Mutations in a minibinder against a GYD domain protein

The target was a GYD domain-containing protein from an Anaerolineae bacterium.

Target sequence: MLFHVTMTHSVSDCPAYDRQKMLDFIAGADTLPALAADLKVKVHMFVWAAPEHAAYALLEADSLMAVGRYVNAIPLRQDVKVTPVQPVTETIEMVKAMAARR

Starting binder sequence: SADEINDGVLFVRKDGYDIFIRIRKDAPRRDWDRAQREMFQRAQELRATRYSQLANRTTPDGWVERHIRLRNDNQ

Folding the sequences together gives this model.
């Protein structure tokens, strides 16, 4: 199952403006790949929009539980929204199948 | 589930939209899964679509402490 994740934080929480915060974030973030492997979370996309203090991820996992465990381990004070999503190709195939049943 | 969990390894307290979690960093997977389940169960109960992770720290003596505030989307 695919999940889109929006993550935002305040300027005061942003590690990009403080060397020590950046070092602390990096140290914590280094554990995330091992956690993803343990949870069977595949990270298709994890991108950062620096001017907006926002990050976006596309995660594949067996459950919302696995996604939540992964995201909540990110070492940053932040607001999170998790949205279940589907590939557009799956929607197109369903529409074609429905049209063929007439 | 209950508003409080305390089994010596995992502590969860749910107070309205706030969830406070304290768990041993070396806790077994079942306790980590329980903590996450309690959060999402409360989210469903309150129809929360977003959340803030307001605190996420590991103590020197090996506890992970988290404060999550569940939030409803603006319309």
């Amino acid at each position: 199952m695919l999940f889109h994740v929006t993550m935002t934080h305040s300027v005061s929480d942003c590690p990009a403006y403080d060397r020590q915060k950046m070092l602390d974030f990096i140290a914590g973030a280094d554990t995330l790949p091992a956690l993803a492997a343990d949870l069977k979370v595949k990270v298709h996309m994890f991108v950062w929009a620096a001017p907006e203090h926002a990050a976006y991820a596309l995660l594949e996992a067996d459950s919302l539980m696995a996604v939540g465990r992964y995201v909540n381990a990110i070492p940053l004070r932040q607001d999170v929204k998790v949205t279940p999503v589907q590939p557009v190709t799956e929607t197109i195939e369903m529409v074609k199948a429905m049209a063929a049943r007439r | 589930s209950a508003d409080e969990i305390n089994d010596g390894v995992l502590f969860v307290r749910k107070d309205g939209y706030d969830i406070f979690i304290r768990i041993r960093k070396d806790a077994p997977r079942r306790d980590w899964d329980r903590a996450q389940r309690e959060m999402f169960q409360r989210a469903q109960e309150l129809r929360a679509t977003r959340y803030s992770q307001l605190a996420n720290r590991t103590t020197p003596d090996g506890w992970v402490e988290r404060h999550i505030r569940l939030r409803n989307d603006n319309q």

All structures and binding outcomes here were predicted by a computer model, and none was measured.

1. The first design carried Y51M and scored below the starting binder, which remained the running best. Binder Tyr51, on strand 4, had paired its backbone with target Val80, packed against Val80 and Asn72, and hydrogen-bonded to Asn72. With methionine, the model found no reliable binding arrangement. A flexible thioether was probably a poor substitute for the broad aromatic ring and its polar group.

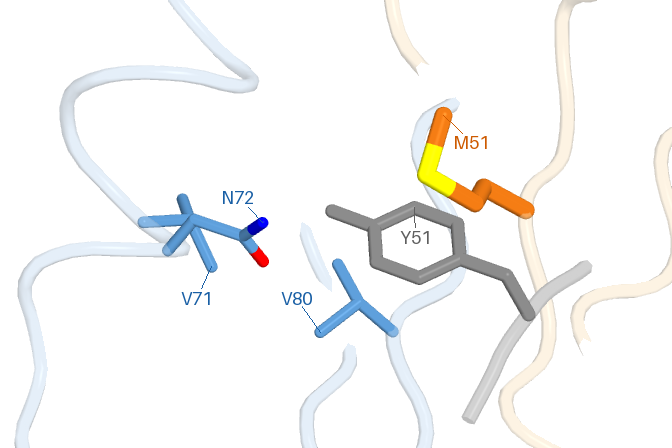
Y51M beside target Val71, Asn72 and Val80, with the old side chain in gray, the new one in orange and target residues in blue. These views use one predicted model apiece and draw its polar contacts as dashes; the text counts only contacts that most of the models share.

2. F40Y left predicted binding about the same and was not kept. On binder helix 1, phenylalanine and tyrosine both lay against Leu64, Met65 and Gly68 of a target helix. The shared ring seemed to be what suited this nonpolar patch, where glycine leaves room for a bulky neighbor, and the hydroxyl gained no partner.

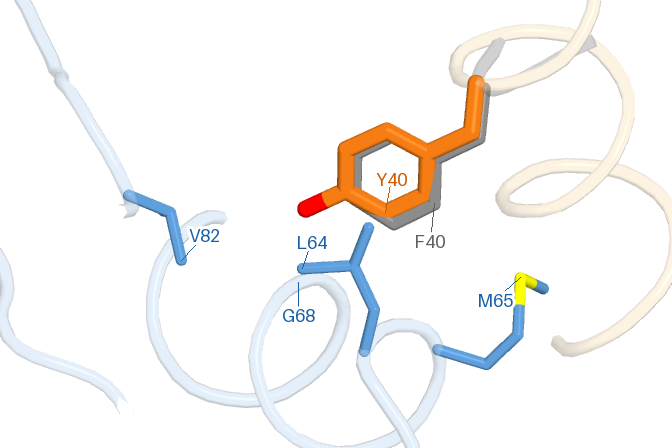
F40Y with target Leu64, Met65, Gly68 and Val82.

3. Q36D was predicted to diminish binding. From helix 1, binder Gln36 had stretched across target Met65, Gly68 and Arg69 and hydrogen-bonded to Asn72. The mutant could not be placed with confidence. Aspartate may have been too short to span that surface, and its charge costly to bury even near an arginine.

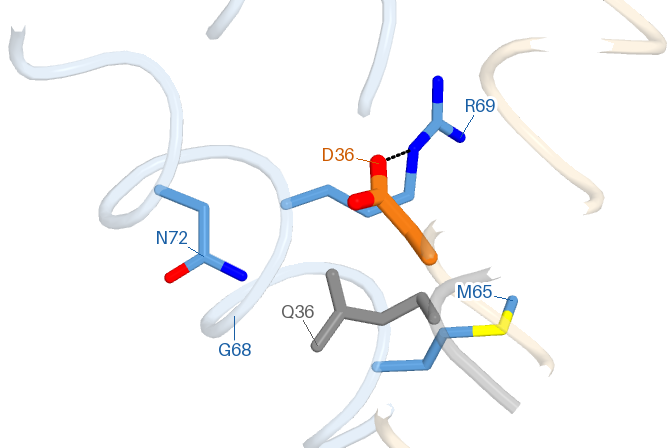
Q36D among target Met65, Gly68, Arg69 and Asn72.

4. With S52E, the design was less likely to bind, by the model. Binder Ser52, on strand 4, had formed a hydrogen bond with target Asp79. No dependable complex emerged for the mutant, but exchanging a small hydrogen-bond donor for a carboxylate plausibly set two negative charges against each other.

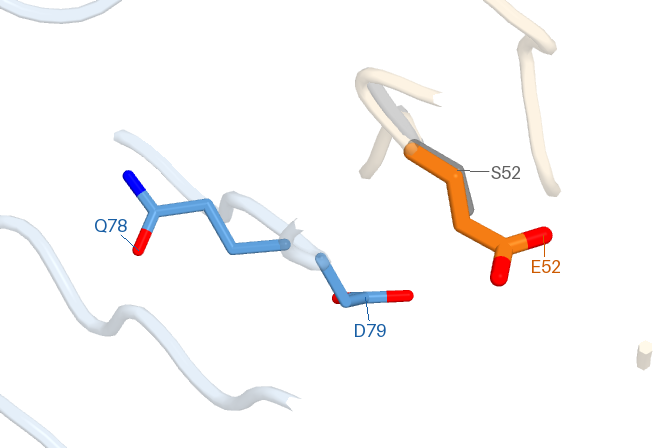
S52E next to target Gln78 and Asp79.

5. R50L and Q53E together scored below the running best. On strand 4, binder Arg50 had rested against target Lys81, while binder Gln53 had packed against target Asn72, hydrogen-bonded to its backbone and paired main chains with Gln78. Glutamate cannot donate a side-chain hydrogen bond as glutamine does, which may have mattered. With no trustworthy structure, however, neither mutation could be singled out.

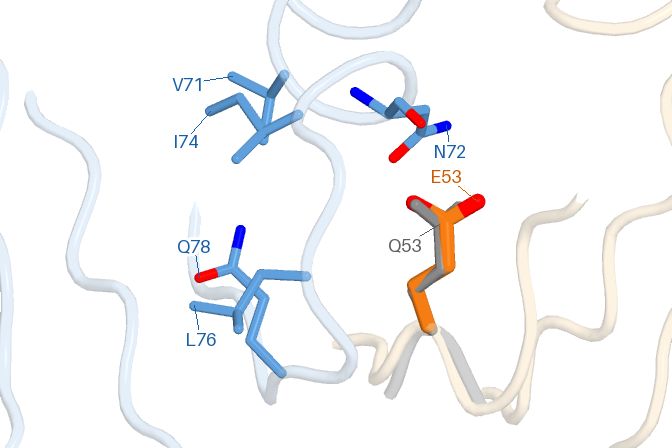
Q53E, laid onto the earlier design's pose, with target Val71, Asn72, Ile74, Leu76 and Gln78.

6. The design combining D33E, R50N and N56I was expected to be a weaker binder, and its position on the target was uncertain. Binder Asp33 on helix 1 had made a salt bridge with target Arg69. On strand 4, binder Arg50 had met target Lys81, and binder Asn56 had hydrogen-bonded to the backbone of target Asn72. The longer acid, the shorter residue at 50 or the loss of the amide at 56 could each have contributed.

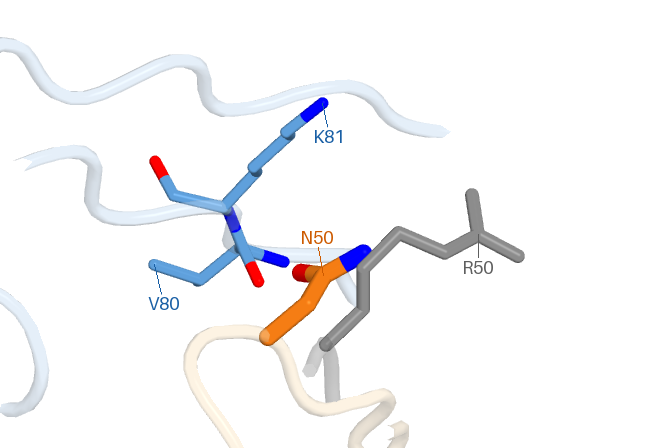
R50N alongside target Val80 and Lys81.

7. Y51W scored level with the running best and was not carried forward. Binder Trp51 preserved the tyrosine's hydrogen bonds and packing with target Asn72 and Val80, and also reached Val82. Binder Leu54 gained a backbone hydrogen bond to target Arg77. These additions brought no clear benefit, but the contrast with methionine suggested that a large aromatic hydrogen-bond donor suited the site.

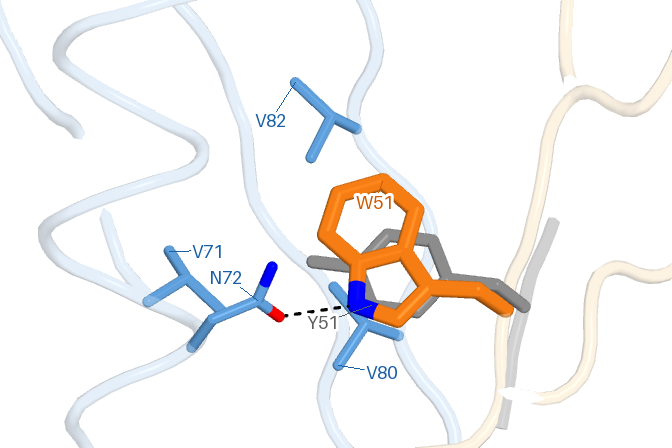
Y51W with target Val71, Asn72, Val80 and Val82.

8. R37K, R50T and N56L were jointly predicted to diminish binding. Binder Arg37, on helix 1, had leaned on target Met65, and the other two mutations again altered the partners of target Lys81 and Asn72. The model settled on no convincing complex. As in design 6, a nonpolar side chain at 56 could not bond to the target backbone, but both designs also replaced Arg50, so the cause stayed open.

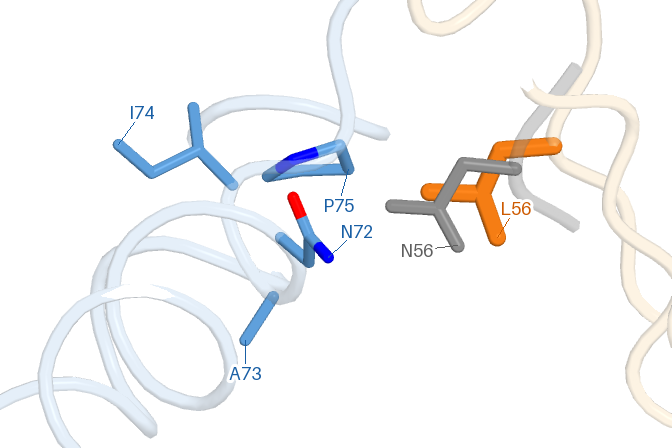
N56L near target Asn72, Ala73, Ile74 and Pro75.

9. A design with F40N, Y51R and R66T scored below the running best. It gave up the binder ring that covered target Leu64, Met65 and Gly68, the ring against Asn72 and Val80, and the strand 5 arginine that also packed against Asn72. Its binding geometry was unresolved. Trading two aromatic surfaces for polar or charged side chains was a likely, though unisolated, cause.

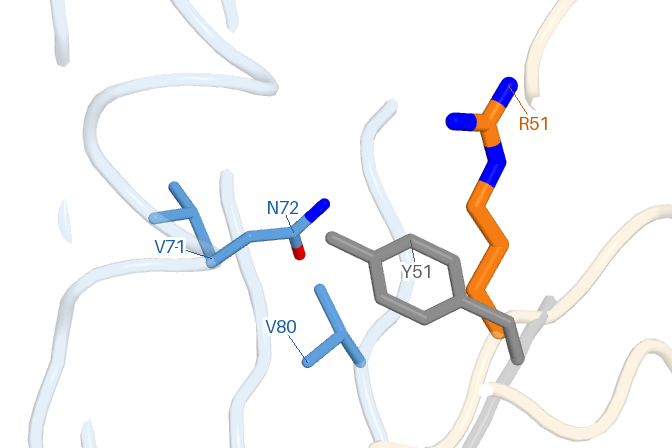
Y51R, superimposed on the earlier design's pose, with target Val71, Asn72 and Val80.

10. F40Y, Y51H and R71F made binding less likely, by the model, and yielded no reliable structure of the complex. F40Y had been neutral alone, so suspicion fell on the other two. Histidine offered a smaller ring to target Asn72 and Val80, and phenylalanine could not replace the salt bridge from binder Arg71, on strand 5, to target Asp79.

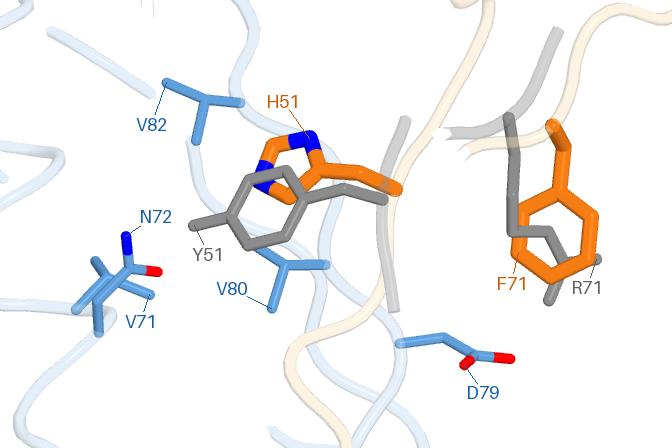
Y51H and R71F, laid onto the earlier design's pose, with target Val71, Asn72, Asp79, Val80 and Val82.

11. The pair S52P and L54D was expected to give a weaker binder. Binder Ser52 had bonded to target Asp79, whereas binder Leu54 had only grazed target Arg77. The mutant could not be positioned with any certainty. Proline lacks both the hydroxyl and a backbone NH and may have distorted strand 4, while the new aspartate may have been unwelcome on a strand that ran past target Asp79.

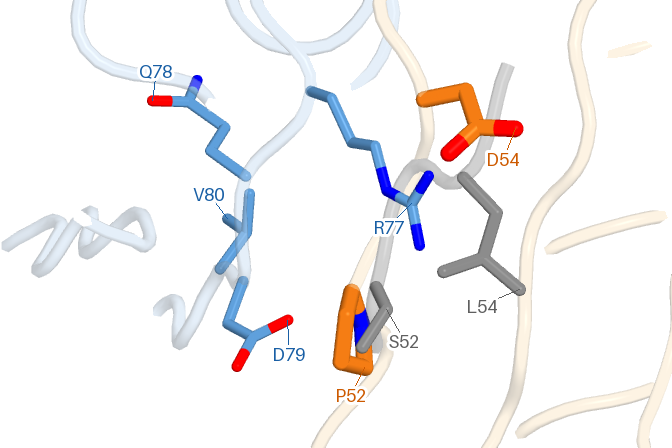
S52P and L54D, overlaid on the earlier design's pose, with target Arg77, Gln78, Asp79 and Val80.

12. W32Q scored below the running best, which was still the starting binder. On helix 1, binder Trp32 had lain against target Arg69. An indole offers arginine a wide, electron-rich face that glutamine cannot supply. That loss was a reasonable explanation, although the model gave no firm picture of the mutant complex.

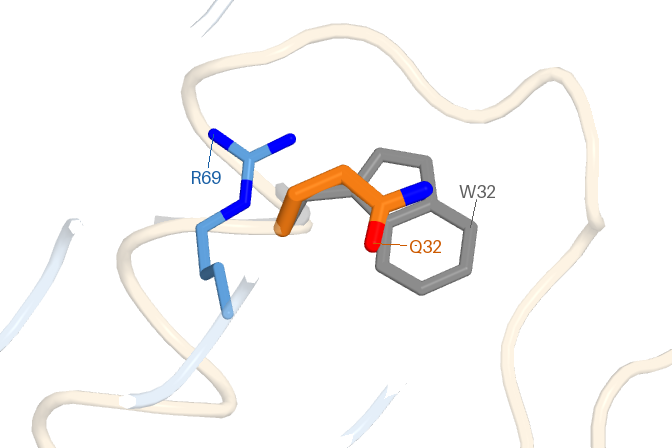
W32Q beside target Arg69.

13. Q53L was predicted to boost binding greatly, and this design became the running best. Binder Leu53 lost the glutamine's hydrogen bond to the backbone of target Asn72, but retained the packing on that residue and the main-chain pairing with Gln78. Binder Leu54 added a backbone hydrogen bond to target Arg77. Since that bond had also appeared in design 7 without benefit, the likelier explanation was that leucine better suited the nonpolar surroundings of target Ile74, Leu76 and Val80.

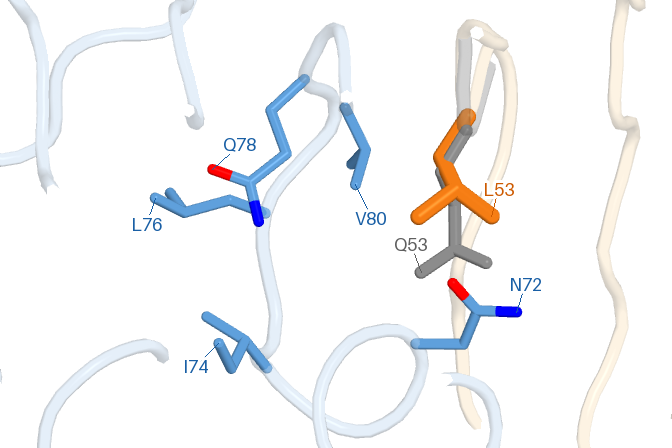
Q53L with target Asn72, Ile74, Leu76, Gln78 and Val80.

14. Added to Q53L, the mutations Q36Y and R66Q scored above the running best and were kept. Binder Tyr36 packed across target Met65, Gly68, Arg69 and Asn72, without the glutamine's hydrogen bonds to Asn72 and the Arg69 backbone. Binder Gln66 only brushed target Asn72, where arginine had packed and bonded to the backbone. Elsewhere, binder Arg29 met target Leu39 and no longer sat near the like charge of Arg69, while binder Asp33 lost its salt bridge to Arg69 and binder Asn56 its bond to the target Ile74 backbone. Broader aromatic packing may have outweighed these losses, but neither mutation was tested alone.

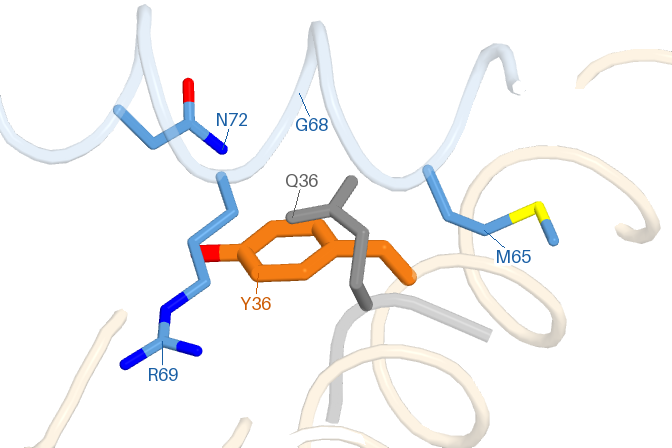
Q36Y among target Met65, Gly68, Arg69 and Asn72.

15. With Y17N, M39F and Q41A, the design was expected to be a stronger binder and became the running best. Binder positions 17, in a loop, and 41, on helix 1, had no steady target contact before or after, and position 39 on that helix merely skimmed target Asn72 in both forms. Binder Tyr36 gained a hydrogen bond to target Asn72 but lost its packing there and on Met65, which binder Phe40 now contacted. Binder Arg29 exchanged its contact with target Leu39 for a bond to the Asp38 backbone. The mutated residues' own contacts did not explain the gain, which may have been indirect.

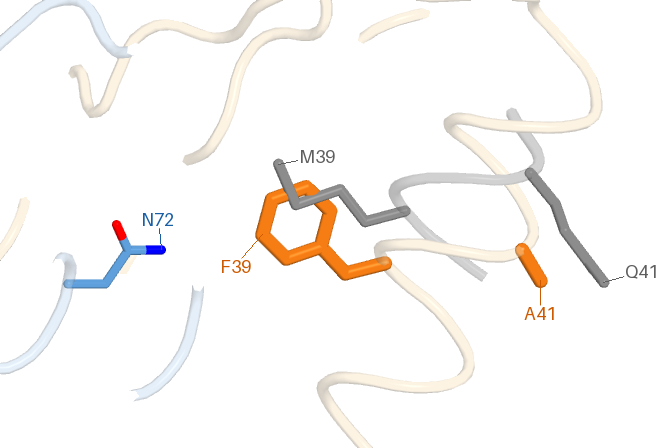
M39F and Q41A with target Asn72.

16. D33L was predicted to diminish binding and was not kept. In the running best, binder Asp33 packed against target Met65 and once again formed a salt bridge with Arg69. Leucine lost the charge pairing and scarcely reached Met65, suggesting that an acid served better here than a nonpolar side chain.

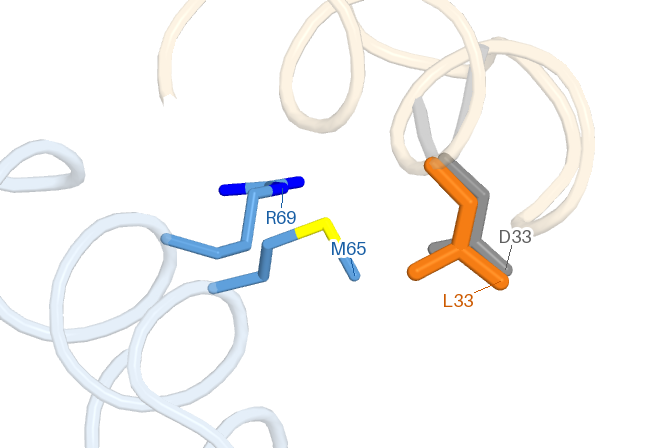
D33L near target Met65 and Arg69.

The best overall was design 15, which carried Y17N, Q36Y, M39F, Q41A, Q53L and R66Q. It scored far above the starting binder, and its interface was predicted with confidence.

Final binder sequence: SADEINDGVLFVRKDGNDIFIRIRKDAPRRDWDRAYREFFARAQELRATRYSLLANRTTPDGWVEQHIRLRNDNQ

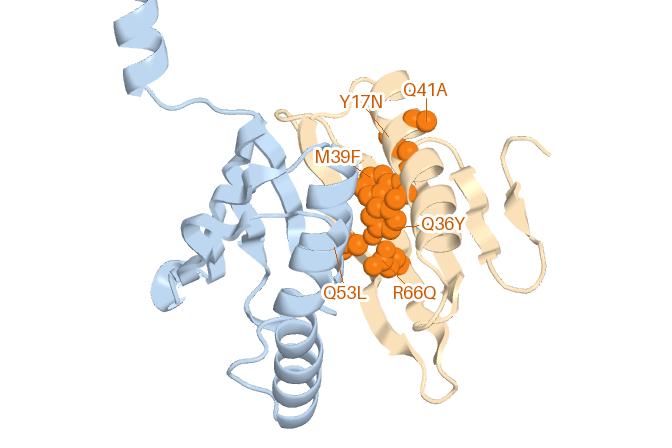
The final complex, with the target in pale blue, the binder in pale orange and side chains that differ from the start as orange spheres.

The predictions favored a binder strand paired with the backbone of target Gln78 and Val80. Along that strand they preferred a large aromatic, tyrosine or tryptophan, at 51, a small hydrogen-bonding serine at 52 facing target Asp79, and above all a nonpolar leucine at 53. Binder Asn56 supplied hydrogen bonds to the target backbone, though its value was never isolated.

Against the target helix, the predictions favored tryptophan at binder position 32 and aspartate at 33 for target Arg69, with phenylalanine or tyrosine at 40 over Leu64, Met65 and Gly68. Tyrosine at 36 was favored together with glutamine at 66, as were the mutations at 17, 39 and 41 as a group. The changes to avoid, by the model, were acids at 36 or 52, leucine at 33, and loss of the large rings at 32 or 51. Proline in the paired strand and nonpolar residues at 56 also looked unfavorable, but were seen only alongside other mutations.